Target, WD repeat-containing protein 7 from Endopterygota (possibly one domain of it): MTAGTSLVVPIVLWGRIAPTHCISCIYLSRDQKTLVTGCYDGQICLWQVDPETLKMTPRCLLVGHTAPIMCLSRASVIMEQNFIVSSSESGEMCTWDLVDGKCREAVKLSSVHTQMLPYVSAGGEDVRLFCSGYYPEVLVMDPFSLEVLFTLSSRVHPDWISALHVLRPAKRKGRFYVHTS

Starting design, a 63-residue minibinder: GIQKVKIIVYYVDEDGENRVAEKDSEIDLDKEVQIVIVPLPDRKVKVTFYVNPHNITVKWEVV

A model of the two together, with the target as the first chain:
């Protein structure tokens, strides 16, 4: 939350007015019914999307981050469990329940992520976030507890970074499916 | 604690023109649910603030 100053709450009822709310990143849910927009002021807006007409109606604002939203990622594999993770420029992370708009877990890290890539384990039950950004490592995080599970160092093997990149767009090695930039 | 809020409502009037309504208010972060009414020329916007442990969720409806 913004400390000591007024919290600005922009609400768009209708129209295409461009408020002071500048979108920094977007996420579309797997069922294509929810659009999530992150803003440079740290606010997140949830939009209801009609998949047939592509009409988008803003439904609520999620206020919690105090810095620009850098990236958004899904947190779950099950479509009826709509959870996402957001990361800000100050290292804040939140896991959001898109159904009720509540932040279920929040942390602040010294590592600032500019990308979060979800990885589904071979068993198909768990999502892990492969995070990269303003730091030399790749951090593998649990999207619900927001704990760092593993740290993968680029200093050890340049091919390791290349394998991560190829695995996101196309498989080069069987156990890594993501690429970081 | 008390959090100052500035609610800015972007809407379209009866003539089809884009308009902005503003309201300065306060919310008490120790209360779980609070409502602020933003008056428009011919209607009202009921803005509901849900104060959760880690965030504030803001929802609204035209009344």
């Amino acid at each position: 939350m913004t400390a000591g100053t007024s919290l600005v709450v922009p609400i768009v009822l209708w129209g295409r007015i461009a408020p002071t709310h500048c979108i920094s990143c977007i996420y579309l849910s797997r069922d294509q019914k929810t659009l999530v927009t992150g803003c440079y002021d740290g606010q997140i807006c949830l939009w209801q999307v009609d998949p047939e007409t592509l009409k988008m109606t803003p439904r609520c604002l999620l206020v919690g981050h105090t810095a620009p939203i850098m990236c958004l990622s899904r947190a779950s594999v099950i479509m009826e469990q709509n959870f996402i993770v957001s990361s800000s420029e100050s290292g804040e992370m939140c896991t959001w329940d898109l159904v009720d708009g509540k932040c279920r877990e929040a942390v602040k890290l010294s590592s600032v992520h500019t990308q979060m890539l979800p990885y589904v384990s071979a068993g198909g039950e768990d999502v892990r976030l492969f995070c990269s950004g303003y730091y030399p490592e790749v951090l593998v995080m649990d999207p619900f507890s927001l704990e760092v599970l593993f740290t993968l160092s680029s200093r050890v093997h340049p091919d390791w970074i290349s394998a991560l990149h190829v695995l996101r767009p196309a498989k080069r090695k069987g156990r890594f499916y993501v690429h970081t930039s | 604690g008390i959090q100052k809020v500035k609610i800015i409502v972007y809407y379209v009037d009866e003539d089809g023109e884009n308009r902005v309504a503003e309201k300065d208010s306060e919310i008490d972060l120790d209360k779980e649910v609070q409502i602020v009414i933003v008056p428009l020329p011919d209607r009202k916007v009921k803005v509901t603030f849900y104060v959760n442990p880690h965030n504030i969720t803001v929802k609204w409806e035209v009344v």

All structures and binding changes described here were computed from predicted interfaces, and none was measured.

## Round 1: K4E, Y10F, N55G

K4E, Y10F and N55G together gave a far poorer predicted binder than the starting design, which remained the baseline. In the binder's first strand, Lys4 and Tyr10 had formed backbone hydrogen bonds with target Leu7, Ile11 and Leu13. In its fifth, Asn55 had lain against target Trp96 and hydrogen-bonded to the Gly101 and Cys103 backbone. The variant could not be placed reliably, and no single mutation could be blamed.

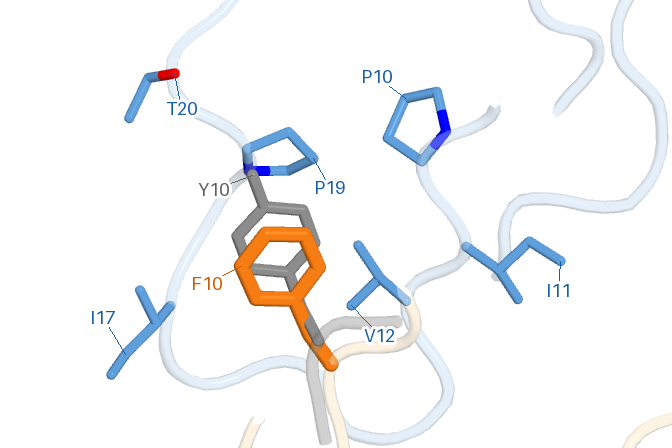
Y10F near target Pro10, Val12 and Pro19, with the old side chain gray, the new one orange and target residues blue. Dashes in these pictures mark polar contacts in a single prediction; the text follows the consensus of the predictions, so the two can differ.

## Round 2: K6H

With K6H, the modelled interface improved, and this variant became the baseline. Lysine and histidine at this first-strand position made the same backbone hydrogen bonds to target Leu7 and Val9, so the contacts did not explain the gain.

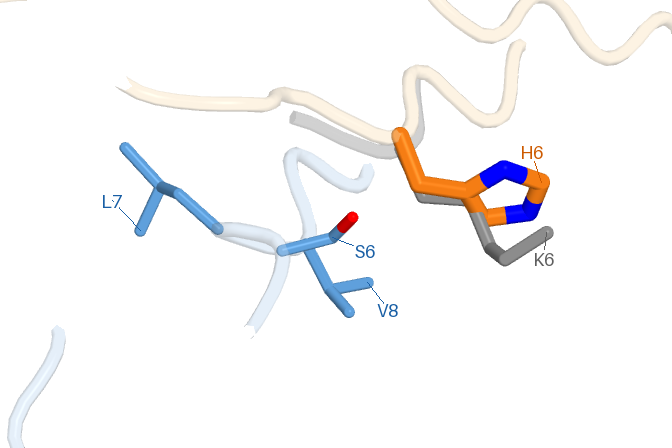
K6H beside target Ser6, Leu7 and Val8.

## Round 3: V58F

V58F was expected to hurt severely and was dropped. Binder Val58, in the fifth strand, had paired its backbone with target Leu61, whereas the variant had no dependable binding position. This hydrophobic site may require a side chain close to valine in size and shape.

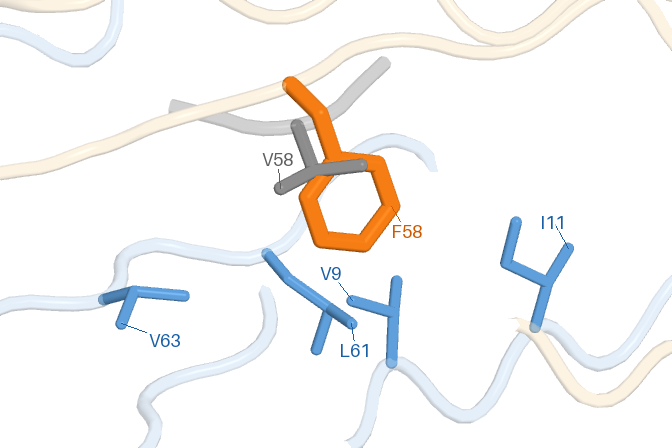
V58F laid onto the earlier design's pose, with target Val9, Ile11, Leu61 and Val63.

## Round 4: V12H, N18Q, K59L

On combining V12H, N18Q and K59L, the modelled interface deteriorated sharply, and the baseline stood. Binder Val12 (first strand) had rested on target Trp14, Asn18 (second) had grazed target Ile17, and Lys59 (fifth) had lain against target Cys60. No trustworthy complex emerged to show which change mattered.

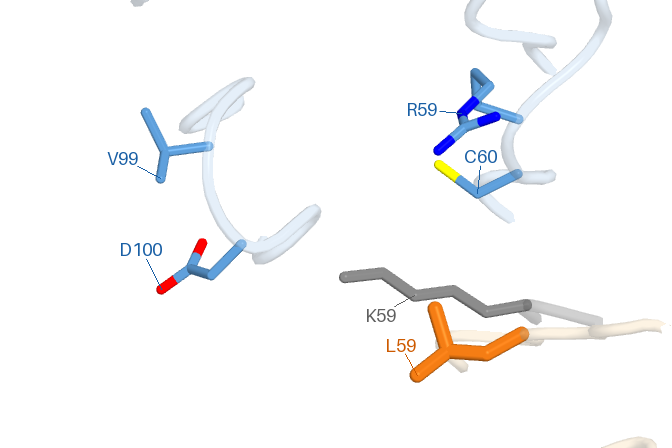
K59L laid onto the earlier design's pose, with target Arg59, Cys60 and Asp100.

## Round 5: V5E

V5E made a much poorer predicted binder and was discarded. The binder's first-strand Val5 had leaned on target Leu7, and with glutamate the binding arrangement became uncertain. A charged group is probably ill suited to covering that leucine.

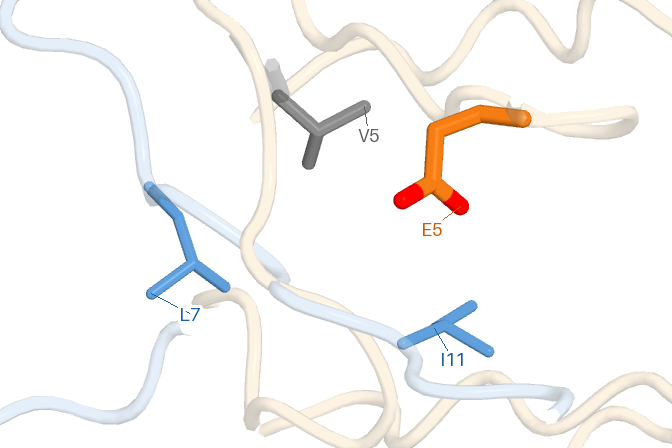
V5E laid onto the earlier design's pose, with target Leu7 and Ile11.

## Round 6: N55T, V58A, K59R

N55T, V58A and K59R were jointly expected to hurt greatly and were not kept. All lay in the binder's fifth strand, where Asn55 had bonded to target Gly101 and Cys103, Val58 had paired with Leu61, and Lys59 had touched Cys60. Shortening two side chains may have undermined this strand's fit, but no reliable complex was available to check.

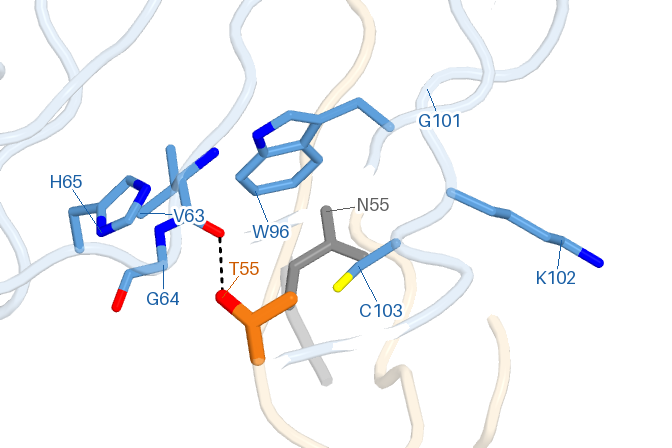
N55T near target Trp96, Gly101 and Cys103.

## Round 7: H6M

H6M left predicted binding essentially unchanged, so histidine stayed. Methionine preserved the first strand's backbone bonds to target Leu7 and Val9 and added contact with Val8. Histidine's ring therefore seemed dispensable, and extra hydrophobic contact here brought no evident benefit.

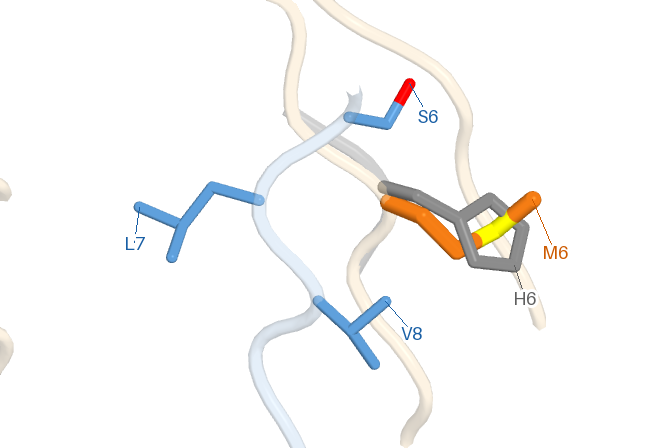
H6M beside target Ser6, Leu7 and Val8.

## Round 8: I7H, I8F, I56M

The modelled interface deteriorated markedly with I7H, I8F and I56M, which were rejected. In the binder's first strand, His7 gave up isoleucine's light touch on target Ile11, while Phe8 reached Val8. Fifth-strand Met56 spread over target Met1, Leu7 and Val63. Despite these and other added contacts, binder Val47, Asn52 and His54 lost touch with target Ile11, Lys102 and Cys103, respectively, suggesting that the new side chains disturbed the wider fit.

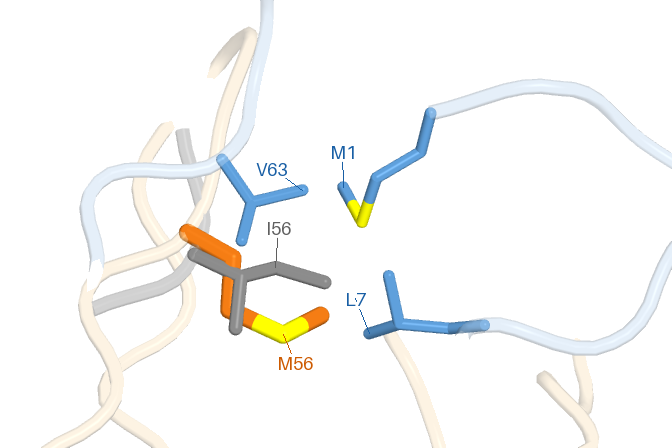
I56M with target Met1, Leu7 and Val63.

## Round 9: N18D

N18D produced a better predicted binder and was carried forward. In the binder's second strand, Asn18 had only brushed target Ile17, while aspartate also came lightly against Gly15 and Arg16. Attraction between its negative charge and the arginine may have helped, although no salt bridge was seen.

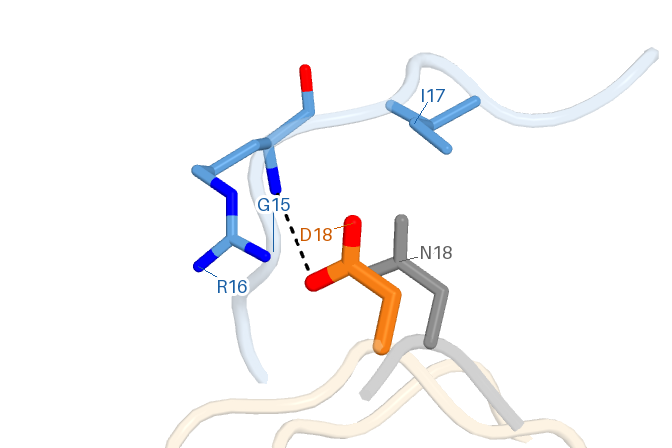
N18D beside target Gly15, Arg16 and Ile17.

## Round 10: K4T, N55G, T57S

A far poorer predicted binder resulted from K4T, N55G and T57S, leaving the baseline in place. First-strand Thr4 gained a hydrogen bond to target Ser6. In the fifth strand, however, Gly55 lost asparagine's contacts with target Trp96, Gly101 and Cys103, and Ser57 lacked threonine's bond to the Gly101 backbone. Losing both bonds to Gly101 plausibly outweighed the gain.

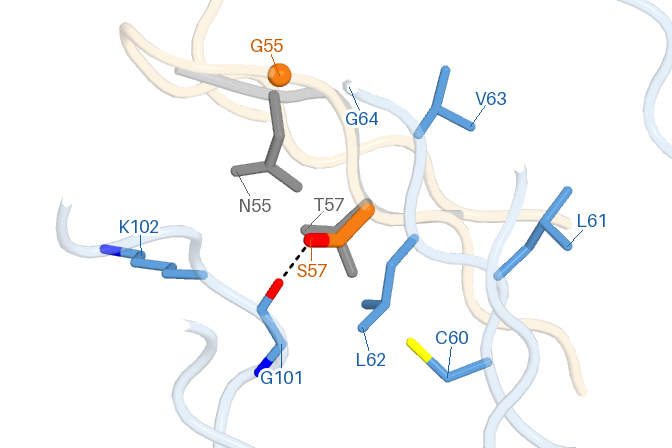
T57S and N55G near target Val63, Gly64 and Gly101.

## Round 11: L29H

L29H made no appreciable difference to predicted binding and was not adopted. Neither side chain at this binder loop position contacted the target consistently. Binder Gln3 lost its contacts with target Thr5 and Leu7, apparently at little cost.

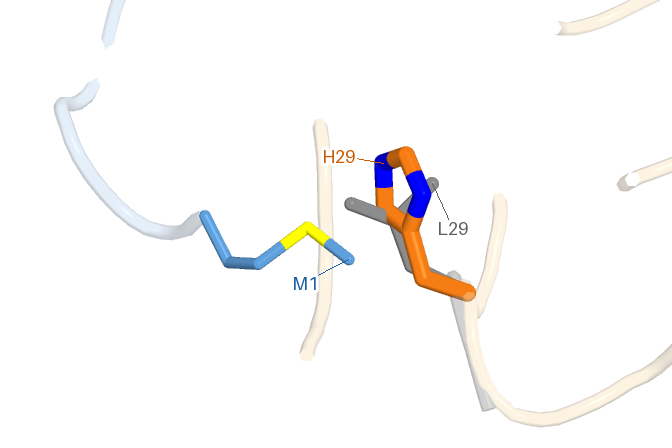
L29H with target Met1.

## Round 12: V47E

V47E was expected to hurt badly and was set aside. Val47, in the binder's fourth strand, had sat against target Ile11, and the variant found no convincing binding position. As at position 5, the likely problem was a charge forced against a hydrophobic side chain.

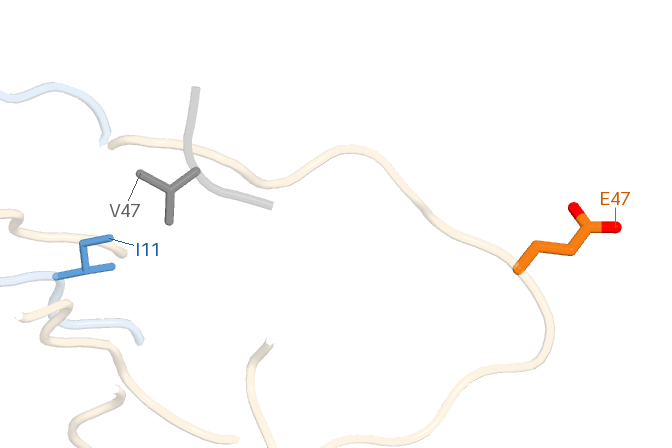
V47E laid onto the earlier design's pose, with target Ile11.

## Round 13: N55G

With N55G alone, the modelled interface deteriorated, and asparagine was retained. Glycine merely skimmed target Val63, giving up the packing against Trp96 and Cys103 and the hydrogen bonds to the Gly101 and Cys103 backbone. Binder Asn52 also left target Lys102. The asparagine side chain thus appeared to fasten the fifth strand to this patch.

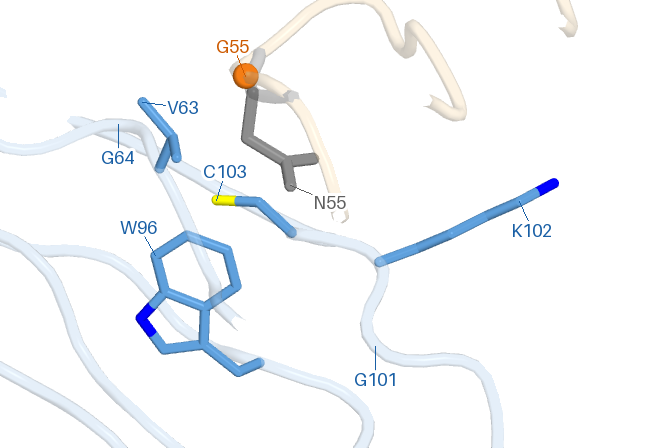
N55G near target Trp96, Gly101 and Cys103.

## Round 14: H6T, N55G, W60Y

H6T, N55G and W60Y yielded a much poorer predicted binder, and none was kept. First-strand Thr6 added hydrogen bonds to target Ser6 and contact with Val8, but Gly55 again abandoned the patch around target Trp96. Fifth-strand Tyr60 retained tryptophan's contacts with target Ile11, Pro58 and Cys60 but missed Arg59. The decline exceeded that of N55G alone, implicating one or both of the other mutations.

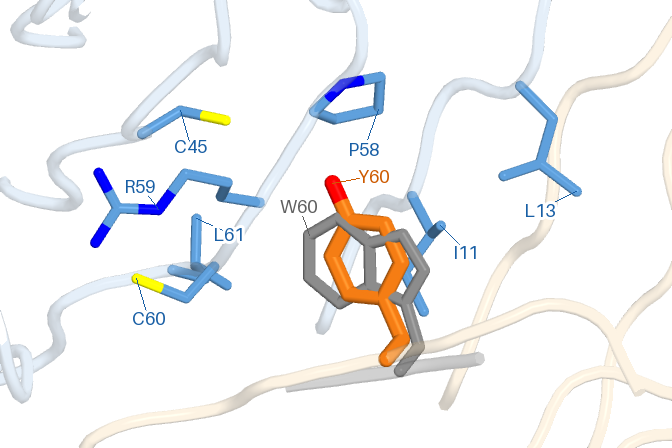
W60Y among target Ile11, Pro58, Arg59 and Cys60.

## Round 15: L29H, L40F, V45I

Predicted binding held level with L29H, L40F and V45I, so the baseline was unchanged. The binder's loop residue His29 stayed clear of the target. Phe40 (third strand) and Ile45 (fourth) turned glancing contacts with target Leu13 into firmer packing, and Ile45 also reached Ile11. Loss of a hydrogen bond from the binder's Gly16 backbone to target Arg16 may have offset this.

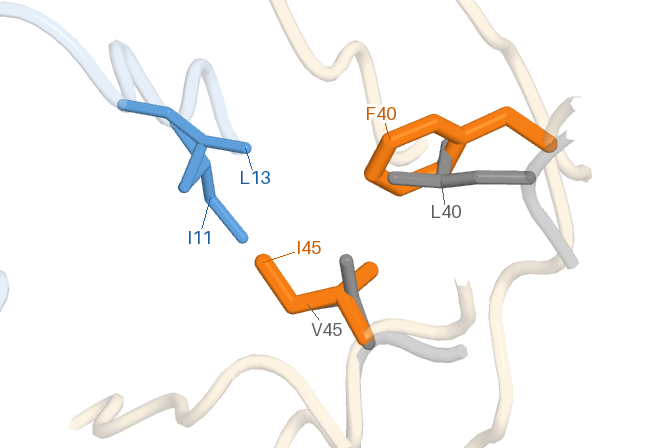
V45I and L40F beside target Ile11 and Leu13.

## Round 16: V47M, K59F, W60L

Under V47M, K59F and W60L the modelled interface deteriorated steeply, and the variant was dropped. The binder shifted on the target. Fourth-strand Met47 reached target Val9 as well as Ile11, but fifth-strand Phe59 lost lysine's contact with Cys60. Leu60 touched target Val9 and Ile11, leaving the Pro58 to Cys60 stretch that tryptophan had covered. The large ring may have helped set the binder's position, though its role was not isolated.

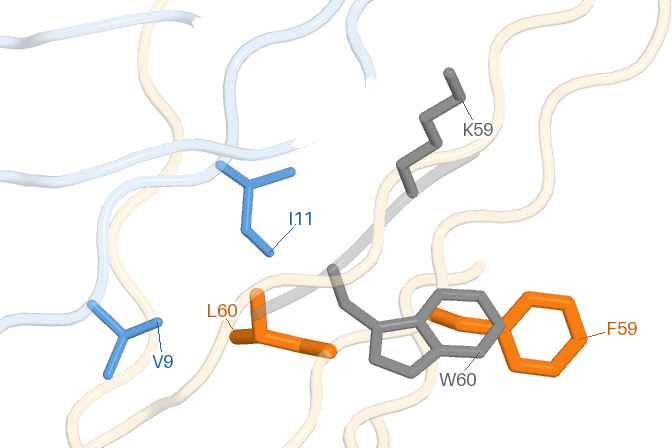
W60L and K59F with target Val9 and Ile11, the old binder laid onto the new pose.

## Round 17: I8Q, Q34N, K46E

I8Q, Q34N and K46E together were expected to help, and all three entered the baseline. First-strand Gln8 kept the backbone bonds to target Val9 and Ile11 but lost isoleucine's contact with Val8. Binder positions 34 (third strand) and 46 (fourth) had no lasting target contact before or after. The contacts left the gain unexplained, and no mutation could be credited individually.

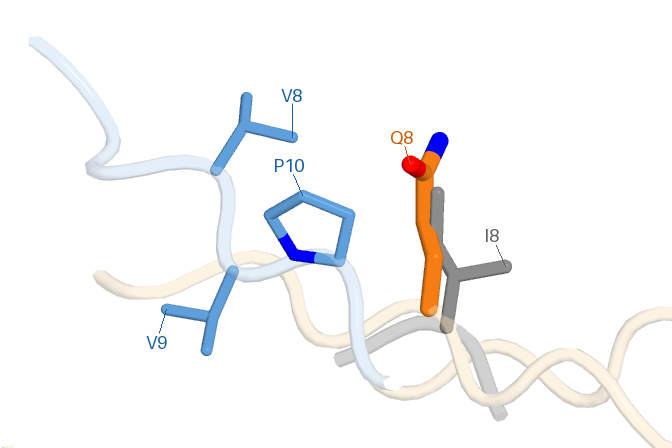
I8Q beside target Val8, Val9 and Pro10.

## Round 18: Y10F, N55T, I56L

Y10F, N55T and I56L gave a poorer predicted binder and were not retained. First-strand Phe10 reproduced tyrosine's contacts, including those with target Pro10 and Val12. Fifth-strand Thr55 still met target Trp96 and Cys103 but lacked asparagine's hydrogen bonds, while Leu56 exchanged packing on Met1 for Val63. Binder His54 also lost target Cys103 and Ala106. The missing hydrogen bonds were a plausible cause, consistent with N55G.

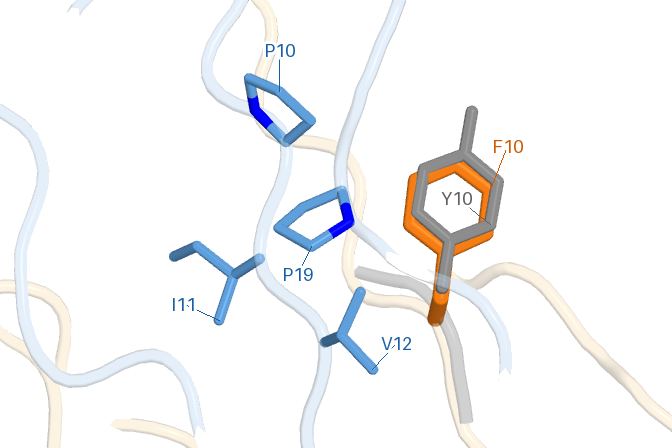
Y10F beside target Pro10, Ile11, Val12 and Pro19.

## Final design and target preferences

The best design carried K6H, I8Q, N18D, Q34N and K46E. It was a far better predicted binder than the start, with a confidently modelled interface.

Final sequence: GIQKVHIQVYYVDEDGEDRVAEKDSEIDLDKEVNIVIVPLPDRKVEVTFYVNPHNITVKWEVV

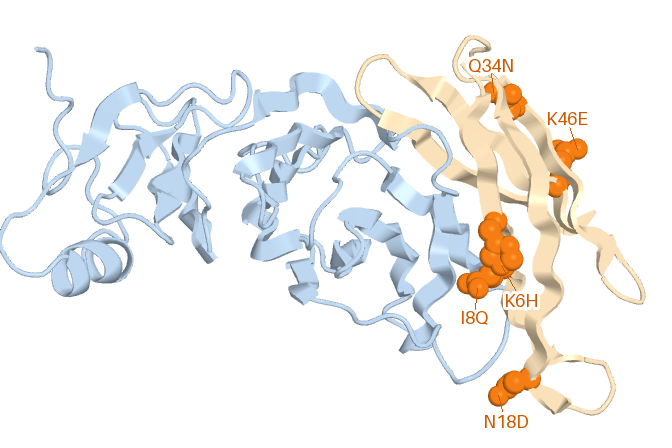
The final complex, with the target pale blue, the binder pale orange and side chains that differ from the start as orange spheres.

The predictions favored a binder that paired backbones with two target segments: positions 4, 6, 8 and 10 with target Leu7 to Leu13, and positions 56 and 58 with target Val63 and Leu61. Histidine or methionine served at position 6, and glutamine was accommodated at 8. Aspartate was preferred to asparagine at 18, near target Arg16.

Small hydrophobic side chains were favored at binder positions 5 and 47, against target Leu7 and Ile11, and at 58. Asn55 was the best-supported polar anchor, bonding to the backbone of target Gly101 and Cys103. Binder Thr57, bonded to target Gly101, and Trp60, spanning target Ile11 and Pro58 to Leu61, also appeared worth keeping, although they were changed only in combinations.

The changes to avoid, according to the predictions, were glutamate at 5 or 47, phenylalanine at 58, and loss of the hydrogen-bonding side chain at 55. Extra hydrophobic contact around target Val8 or Leu13 offered no clear advantage.